# Designing a minibinder against ZapB

The target is cell division protein ZapB from a Bacteroidales bacterium.

Target sequence: MNAKGYEEYLLLRRAVEALVSEHEKLIGLAAGLKNELSEARRQLAEKNEEVKELQARYERAKFSGAILGGGEEAVTARRRVSELVREIDKCIALLDR

Starting minibinder sequence: SRELVRRIVRLAAIIVIARREGAEAIEEALEEVEEAREEGDQERLYAAEDRVLDTAIQVNRIVIPAAYEILDAAGEIVEEEAENN

Predicted starting complex, target first:
């Protein structure tokens, strides 16, 4: 057996195994990052749904805030509320009589 | 044996090229990640992030088998020399 050739082969095997080990570490890192990224994207989608719901609630409350404000929307909203209150008062008065 | 040496050289070239081109592609994708984040472009951001990770995986799928093929070819050369003695 050619001992010198076999020793050179063993050096090559060690170098190949080191190279493969580094790339296997890269696979592990990439897979871990994919999992973290997938979870982060899922959480972001959930937060986006929450923001949509809060935005809808804000738009409903804006009508109430417009009543307290001085803008054109506030003037219209206050008029509509005043009309409703007057109609309720009429109903109450009819029931009491 | 000459065929085995040519195969080793070709496999080594494949490894070098794959690692170099992969590094360049990852660098470009990382730049796009930064640009997409600054612009707030979620679709572009996700695509660039996926490209970073997919490129890394693709390079490994090329390099690891090629490295083992080099080792196999080298082993055959050593065994052929042992049999001829």

All structures and outcomes described here are computed predictions, and none comes from a laboratory measurement.

## The C-terminal end and middle of helix 2

The first mutant has proline in place of Glu81, near the end of the binder's helix 2. Predicted affinity holds level. The glutamate only grazes the target's Asn2, and the proline makes no lasting contact, so little is at stake. The starting design remains the running best.

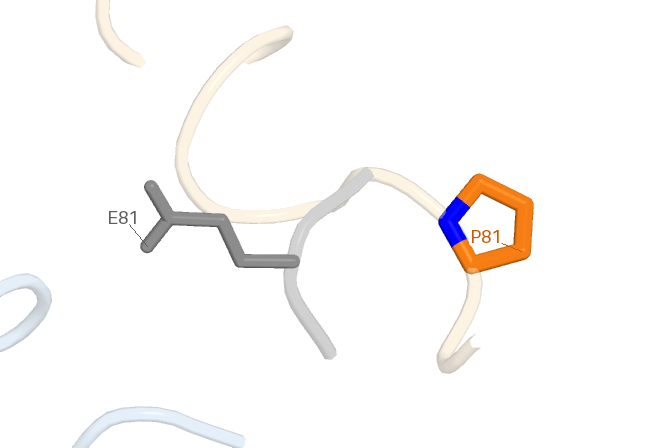
Proline in place of Glu81, with the old binder laid onto the new pose, the old side chain gray and the new one orange; target residues, blue in the close-ups, are too distant to be drawn here. Here and below, any dashes link polar atoms that lie close in one sampled model; the text counts only contacts that most of the models share.

With glutamate in place of the binder's Ala82, the modelled interface is essentially unchanged. Alanine has no consistent partner on the target, and the longer glutamate just brushes the target's Met1. The mutation is not kept.

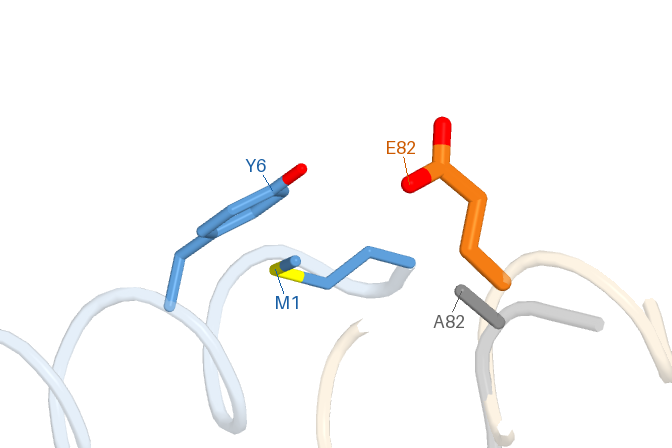
Glutamate in place of Ala82, with the target's Met1 and Tyr6.

Glutamate in place of Gln58, midway along helix 2, also leaves predicted affinity where it was. The mutation adds a negative charge with little change of shape, and neither side chain engages ZapB. Glutamine stays.

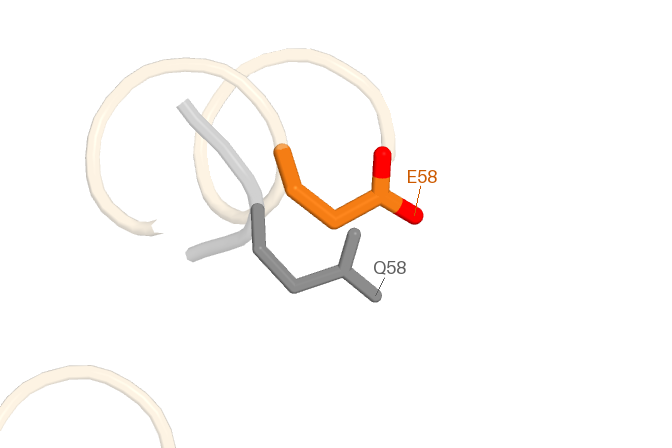
Glutamate in place of Gln58, with no target residue near enough to draw.

The next mutant puts proline in place of Ala56, in the same helix, and the modelled interface improves. Alanine makes only glancing contact with the target's Ala30, whereas the proline ring rests against the target's Leu26. Elsewhere, the binder's Val78 gains contact with the target's Met1, and the binder's Ile57 loses its contact with Ala30.

Proline is usually a poor choice inside a helix, because it lacks a backbone amide hydrogen and tends to introduce a bend. Here its nonpolar ring may suit the neighbouring leucine, or a small bend may reseat the helix on the target. This mutant becomes the running best.

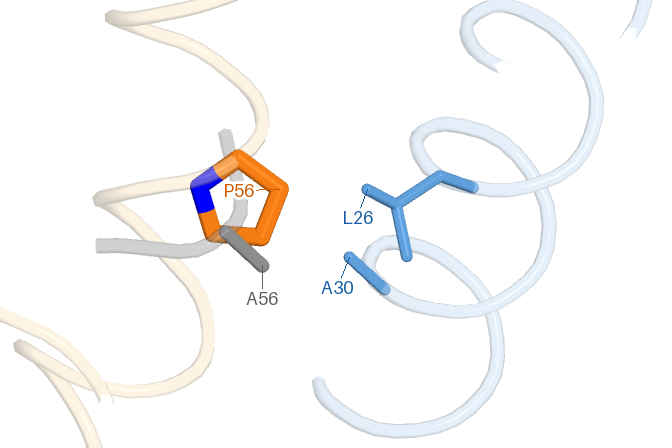
Proline in place of Ala56, with the target's Leu26 and Ala30.

Glutamate in place of Ala82 is now tested on the Pro56 background, and the modelled interaction is about as strong as before. In this setting both alanine and glutamate lie against the target's Met1, although the mutant loses the contact between the binder's Val78 and that methionine. These contacts at the tip of the target appear to matter little, and Ala82 is retained.

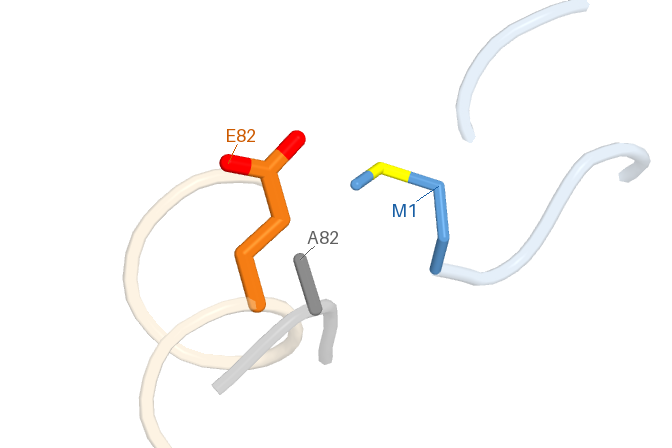
Glutamate in place of Ala82, with the target's Met1.

When the binder carries asparagine in place of Leu53, predicted affinity falls. The leucine in helix 2 nestles against the target's Leu33 and Lys34, whose long side chain offers a hydrocarbon surface below its charged tip. Asparagine only skims these residues and the nearby Ala30 and Leu37. A polar amide pays to shed its water, and this largely nonpolar patch probably offers little in return.

Farther away, the binder's Leu71 loses contact with the target's Leu12, while the binder's Arg19 gains a salt bridge to the target's Glu22. The new bridge does not rescue the mutant, and the running best keeps Leu53.

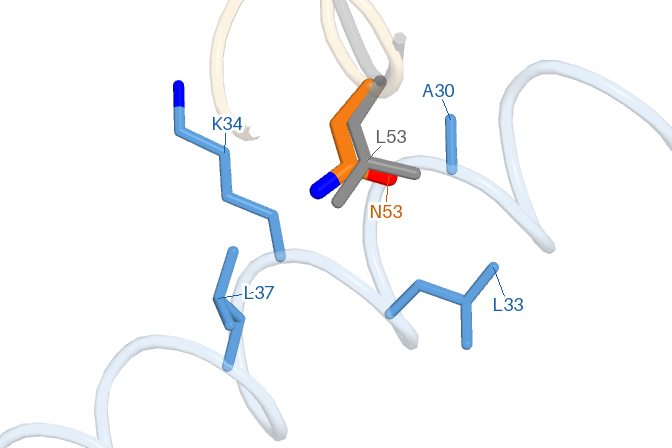
Asparagine in place of Leu53, with the target's Ala30, Leu33, Lys34 and Leu37.

## Helix 1 and the tail

Leucine in place of Ile14, in the binder's helix 1, makes no appreciable difference to predicted affinity. The two side chains are hydrophobic isomers, and neither has a persistent contact with the target. Isoleucine is retained.

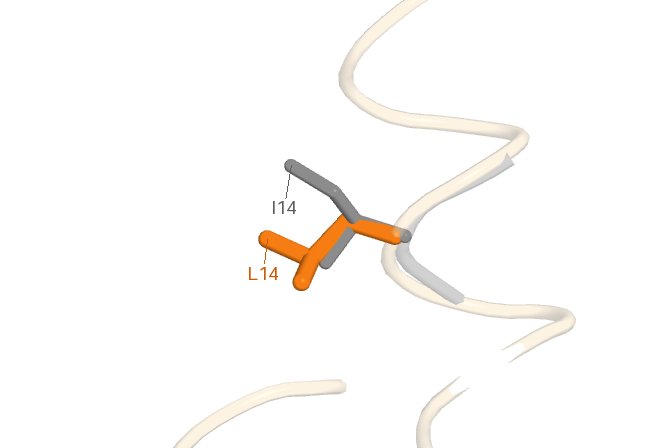
Leucine in place of Ile14, with no target residue close enough to show.

Earlier in the same helix, glutamate in place of Val5 leaves the modelled interaction much the same. Neither residue engages ZapB. At the binder's other end, Val78 and Ala82 both lose contact with the target's Met1, again suggesting that this methionine is a dispensable partner. The mutation is set aside.

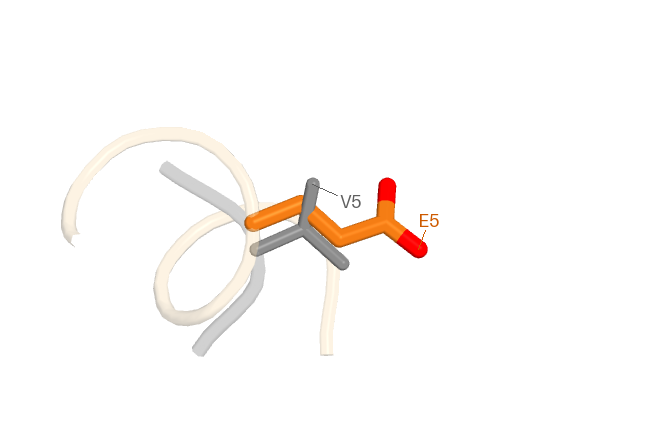
Glutamate in place of Val5, with no target residue within drawing range.

With aspartate in place of Asn85, the binder's last residue, predicted affinity stays steady. Asparagine lightly touches the target's Met1 and Asn2, and aspartate brushes only Met1. Chain ends are often mobile and wet, which may explain the indifference to an added charge. The running best still differs from the start only by Pro56.

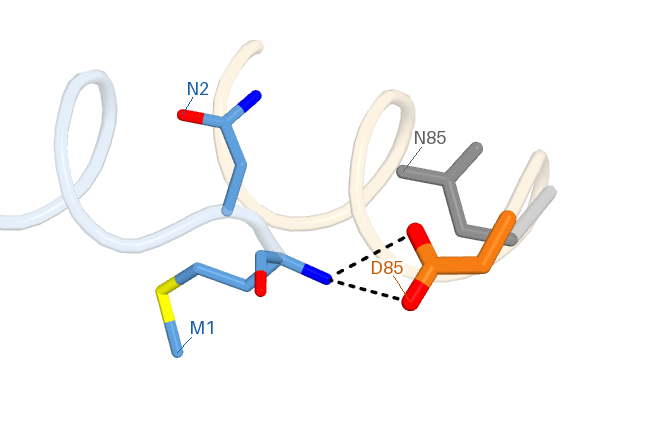
Aspartate in place of Asn85, with the target's Met1 and Asn2.

## The target surface from His23 to Tyr9

Glycine in place of Asn60, in the binder's helix 2, makes predicted affinity rise sharply. Asparagine hydrogen-bonds to both the side chain and the backbone of the target's His23, and presses against His23 and Ile27. Glycine has no side chain and makes only slight contact with either. Meanwhile, the binder's Arg19 forms a salt bridge with the target's Glu22, and the binder's Ile57 regains the target's Ala30.

Hydrogen bonds alone do not show that a residue suits its site. A plausible reading is that asparagine crowds this spot, and that removing its side chain lets the surrounding residues settle against the target. The salt bridge is unlikely to be the whole explanation, since it also appears in the Asn53 mutant. Gly60 joins Pro56 in the running best.

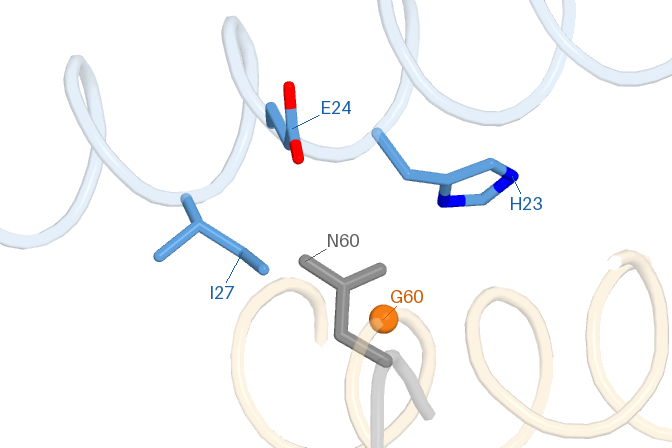
Glycine in place of Asn60, with the target's His23, Glu24 and Ile27.

The next mutant has methionine in place of Leu71, farther along helix 2, and the modelled interface neither improves nor deteriorates. Both side chains sit against the target's Tyr9, Leu12, Arg13 and Val16. Methionine is more flexible but similarly nonpolar and close in size, so it seems to do the same job. Leucine stays.

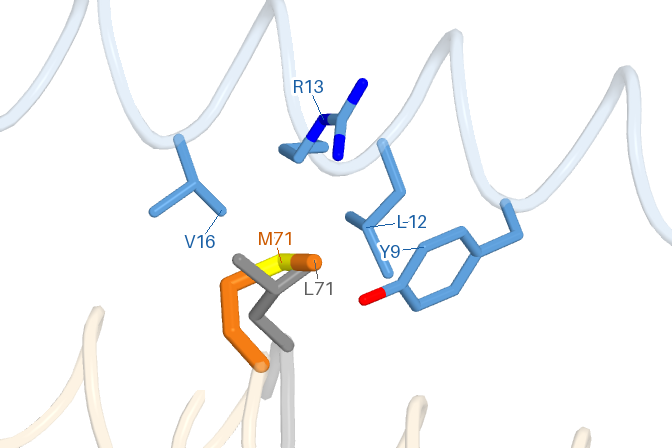
Methionine in place of Leu71, with the target's Tyr9, Leu12, Arg13 and Val16.

For lysine in place of Arg19, in the binder's helix 1, predicted affinity is about the same. Arginine lies against the target's Leu19 and His23, forms the salt bridge to Glu22 and hydrogen-bonds to His23. Lysine preserves only the hydrogen bond. The bridge and the close packing therefore seem expendable when a positively charged donor still reaches the histidine. The running best keeps arginine.

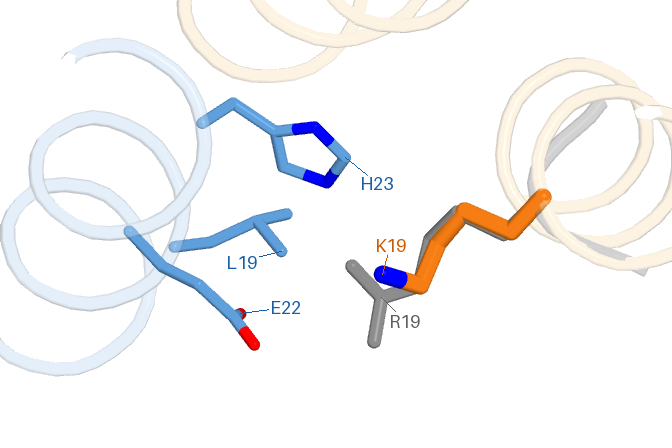
Lysine in place of Arg19, with the target's Leu19, Glu22 and His23.

With methionine in place of Arg19, the modelled interaction gets weaker. Methionine is long but uncharged, cannot donate a side-chain hydrogen bond, and keeps none of arginine's contacts. The neighbourhood also rearranges: the backbones of the binder's Pro56 and Gly60 hydrogen-bond to the target's His23, and the binder's Val59 moves against it. At the same time, the binder's Val63 loses His23 and its Ile57 loses the target's Ile27.

Taken with the lysine mutant, this suggests that position 19 needs a hydrogen bond to His23, a positive charge, or both. These mutants cannot separate the two properties. Arg19 is retained.

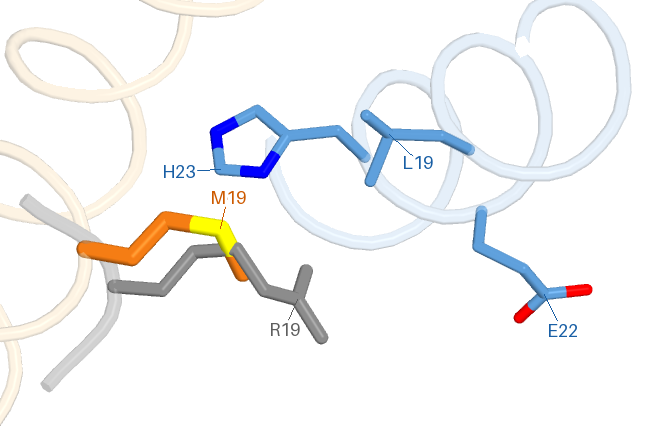
Methionine in place of Arg19, with the target's Leu19, Glu22 and His23.

Tyrosine in place of the binder's Leu71 produces no clear shift in predicted affinity. It keeps leucine's contacts with the target's Tyr9, Arg13 and Val16, gives up Leu12, and adds a hydrogen bond to Tyr9. The gain and loss may offset each other. As with methionine, a sizeable side chain with ample nonpolar surface appears sufficient, and the mutation is not carried forward.

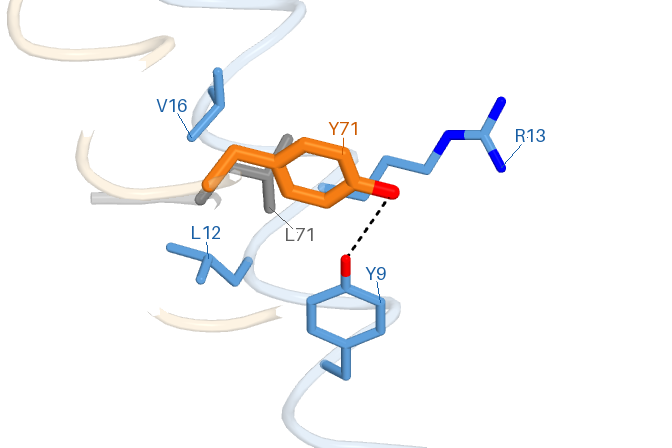
Tyrosine in place of Leu71, with the target's Tyr9, Leu12, Arg13 and Val16.

## The two ends of the helix 2 interface

Arginine in place of the binder's Glu81 leaves the modelled interface comparable to that of the running best. The charge is reversed, but only a faint contact with the target's Asn2 is lost, and arginine finds no partner of its own. Glutamate stays.

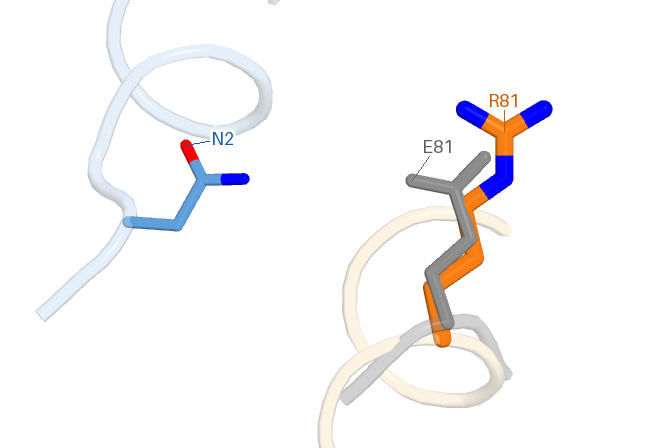
Arginine in place of Glu81, with the target's Asn2.

With tryptophan in place of Glu81, predicted affinity is again level. The large ring merely skims the target's Met1, replacing glutamate's slight contact with Asn2. Proline, arginine and tryptophan all perform like glutamate here, which suggests that the position lies outside the working interface. The running best is unchanged.

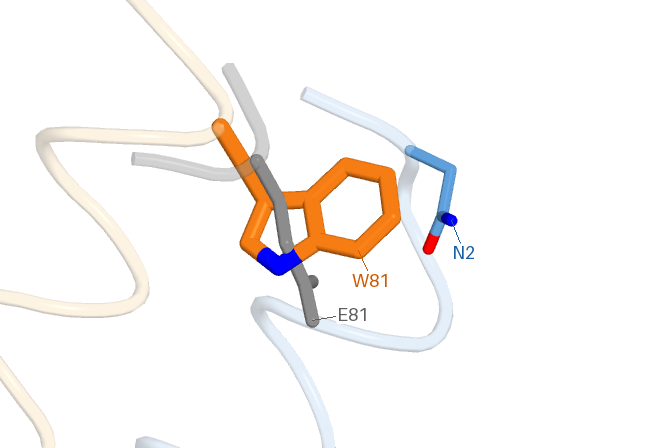
Tryptophan in place of Glu81, with the target's Asn2.

The modelled interaction keeps roughly its strength with histidine in place of Val78, toward the end of helix 2. Valine contacts the target's Tyr9, while histidine lies against the target's Tyr6 instead. Trading one aromatic partner for another appears to be an even exchange, and valine is kept.

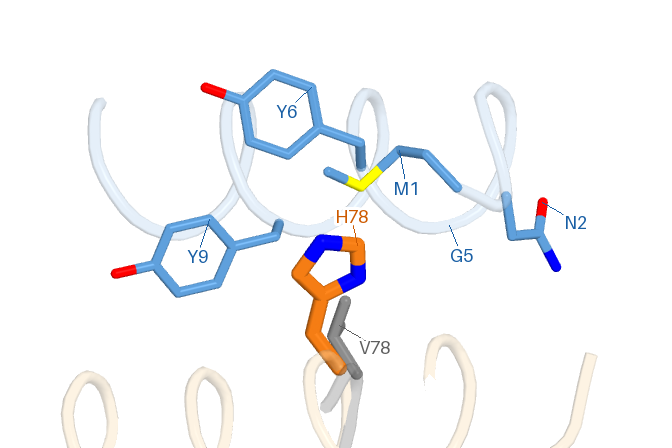
Histidine in place of Val78, with the target's Met1, Asn2, Gly5, Tyr6 and Tyr9.

Valine in place of the binder's Leu53 has little effect on predicted affinity. Although shorter, it maintains leucine's contacts with the target's Leu33 and Lys34. Nearby, the binder's Pro56 gains the target's Ala30, while the binder's Ile57 loses the target's Ile27. Set beside the asparagine mutant, this suggests that nonpolar character matters more than exact length at position 53. Leucine stays.

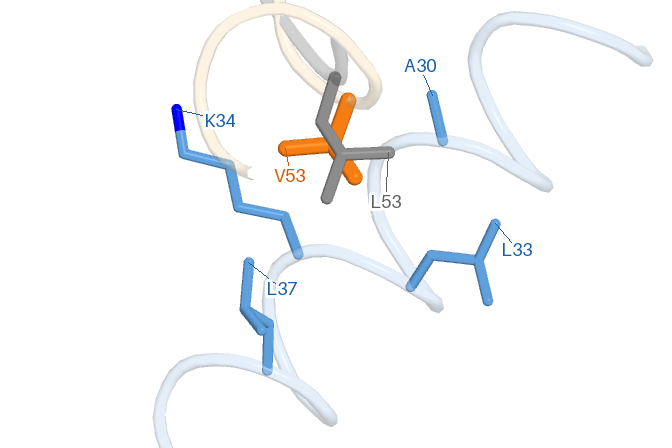
Valine in place of Leu53, with the target's Ala30, Leu33, Lys34 and Leu37.

## What ZapB wants from a binder

The best design overall has proline in place of Ala56 and glycine in place of Asn60. Its predicted affinity is far higher than that of the starting design, and its interface is modelled with confidence.

Final sequence: SRELVRRIVRLAAIIVIARREGAEAIEEALEEVEEAREEGDQERLYAAEDRVLDTPIQVGRIVIPAAYEILDAAGEIVEEEAENN

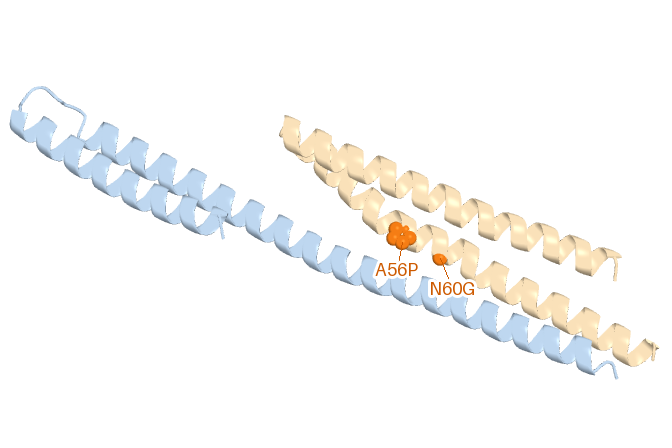
The whole final complex, with the target pale blue, the binder pale orange and the side chains that differ from the start shown as orange spheres.

The predictions favor a long, mostly nonpolar stripe on the binder's helix 2, laid along the target's helix. Binder Leu53 covers target Leu33 and Lys34, and Ile57 covers Ile27 and Ala30. Binder Val63, Ile64 and Tyr68 meet the target's stretch from Val16 to His23, joined by Ile15 from helix 1. Binder Ile70, Leu71, Ala74 and Val78 continue the stripe toward the target's Tyr9. At the opposite end, the binder's Glu49 and Asp50 form salt bridges with the target's Arg41, which also contacts the binder's Tyr46, and the binder's Asp54 pairs with the target's Lys34. Most of these positions are never mutated, so their roles rest on the modelled structure alone.

Among the tested binder positions, the predictions favor leucine or valine at 53, a sizeable residue such as leucine, methionine or tyrosine at 71, and arginine or lysine at 19 to reach the target's His23. They prefer proline to alanine at 56, although that residue is not among the firm contacts of the final model and may act through helix shape. Most strongly, they prefer glycine to asparagine at 60, a change tested only with Pro56 present.

The choices to avoid, by these predictions, are a polar amide at 53, methionine at 19, and asparagine opposite His23 at 60. The mutations tried at 5, 14, 58, 78, 81, 82 and 85 make little predicted difference, and the gains come from the middle of helix 2, where it faces the target between His23 and Ala30.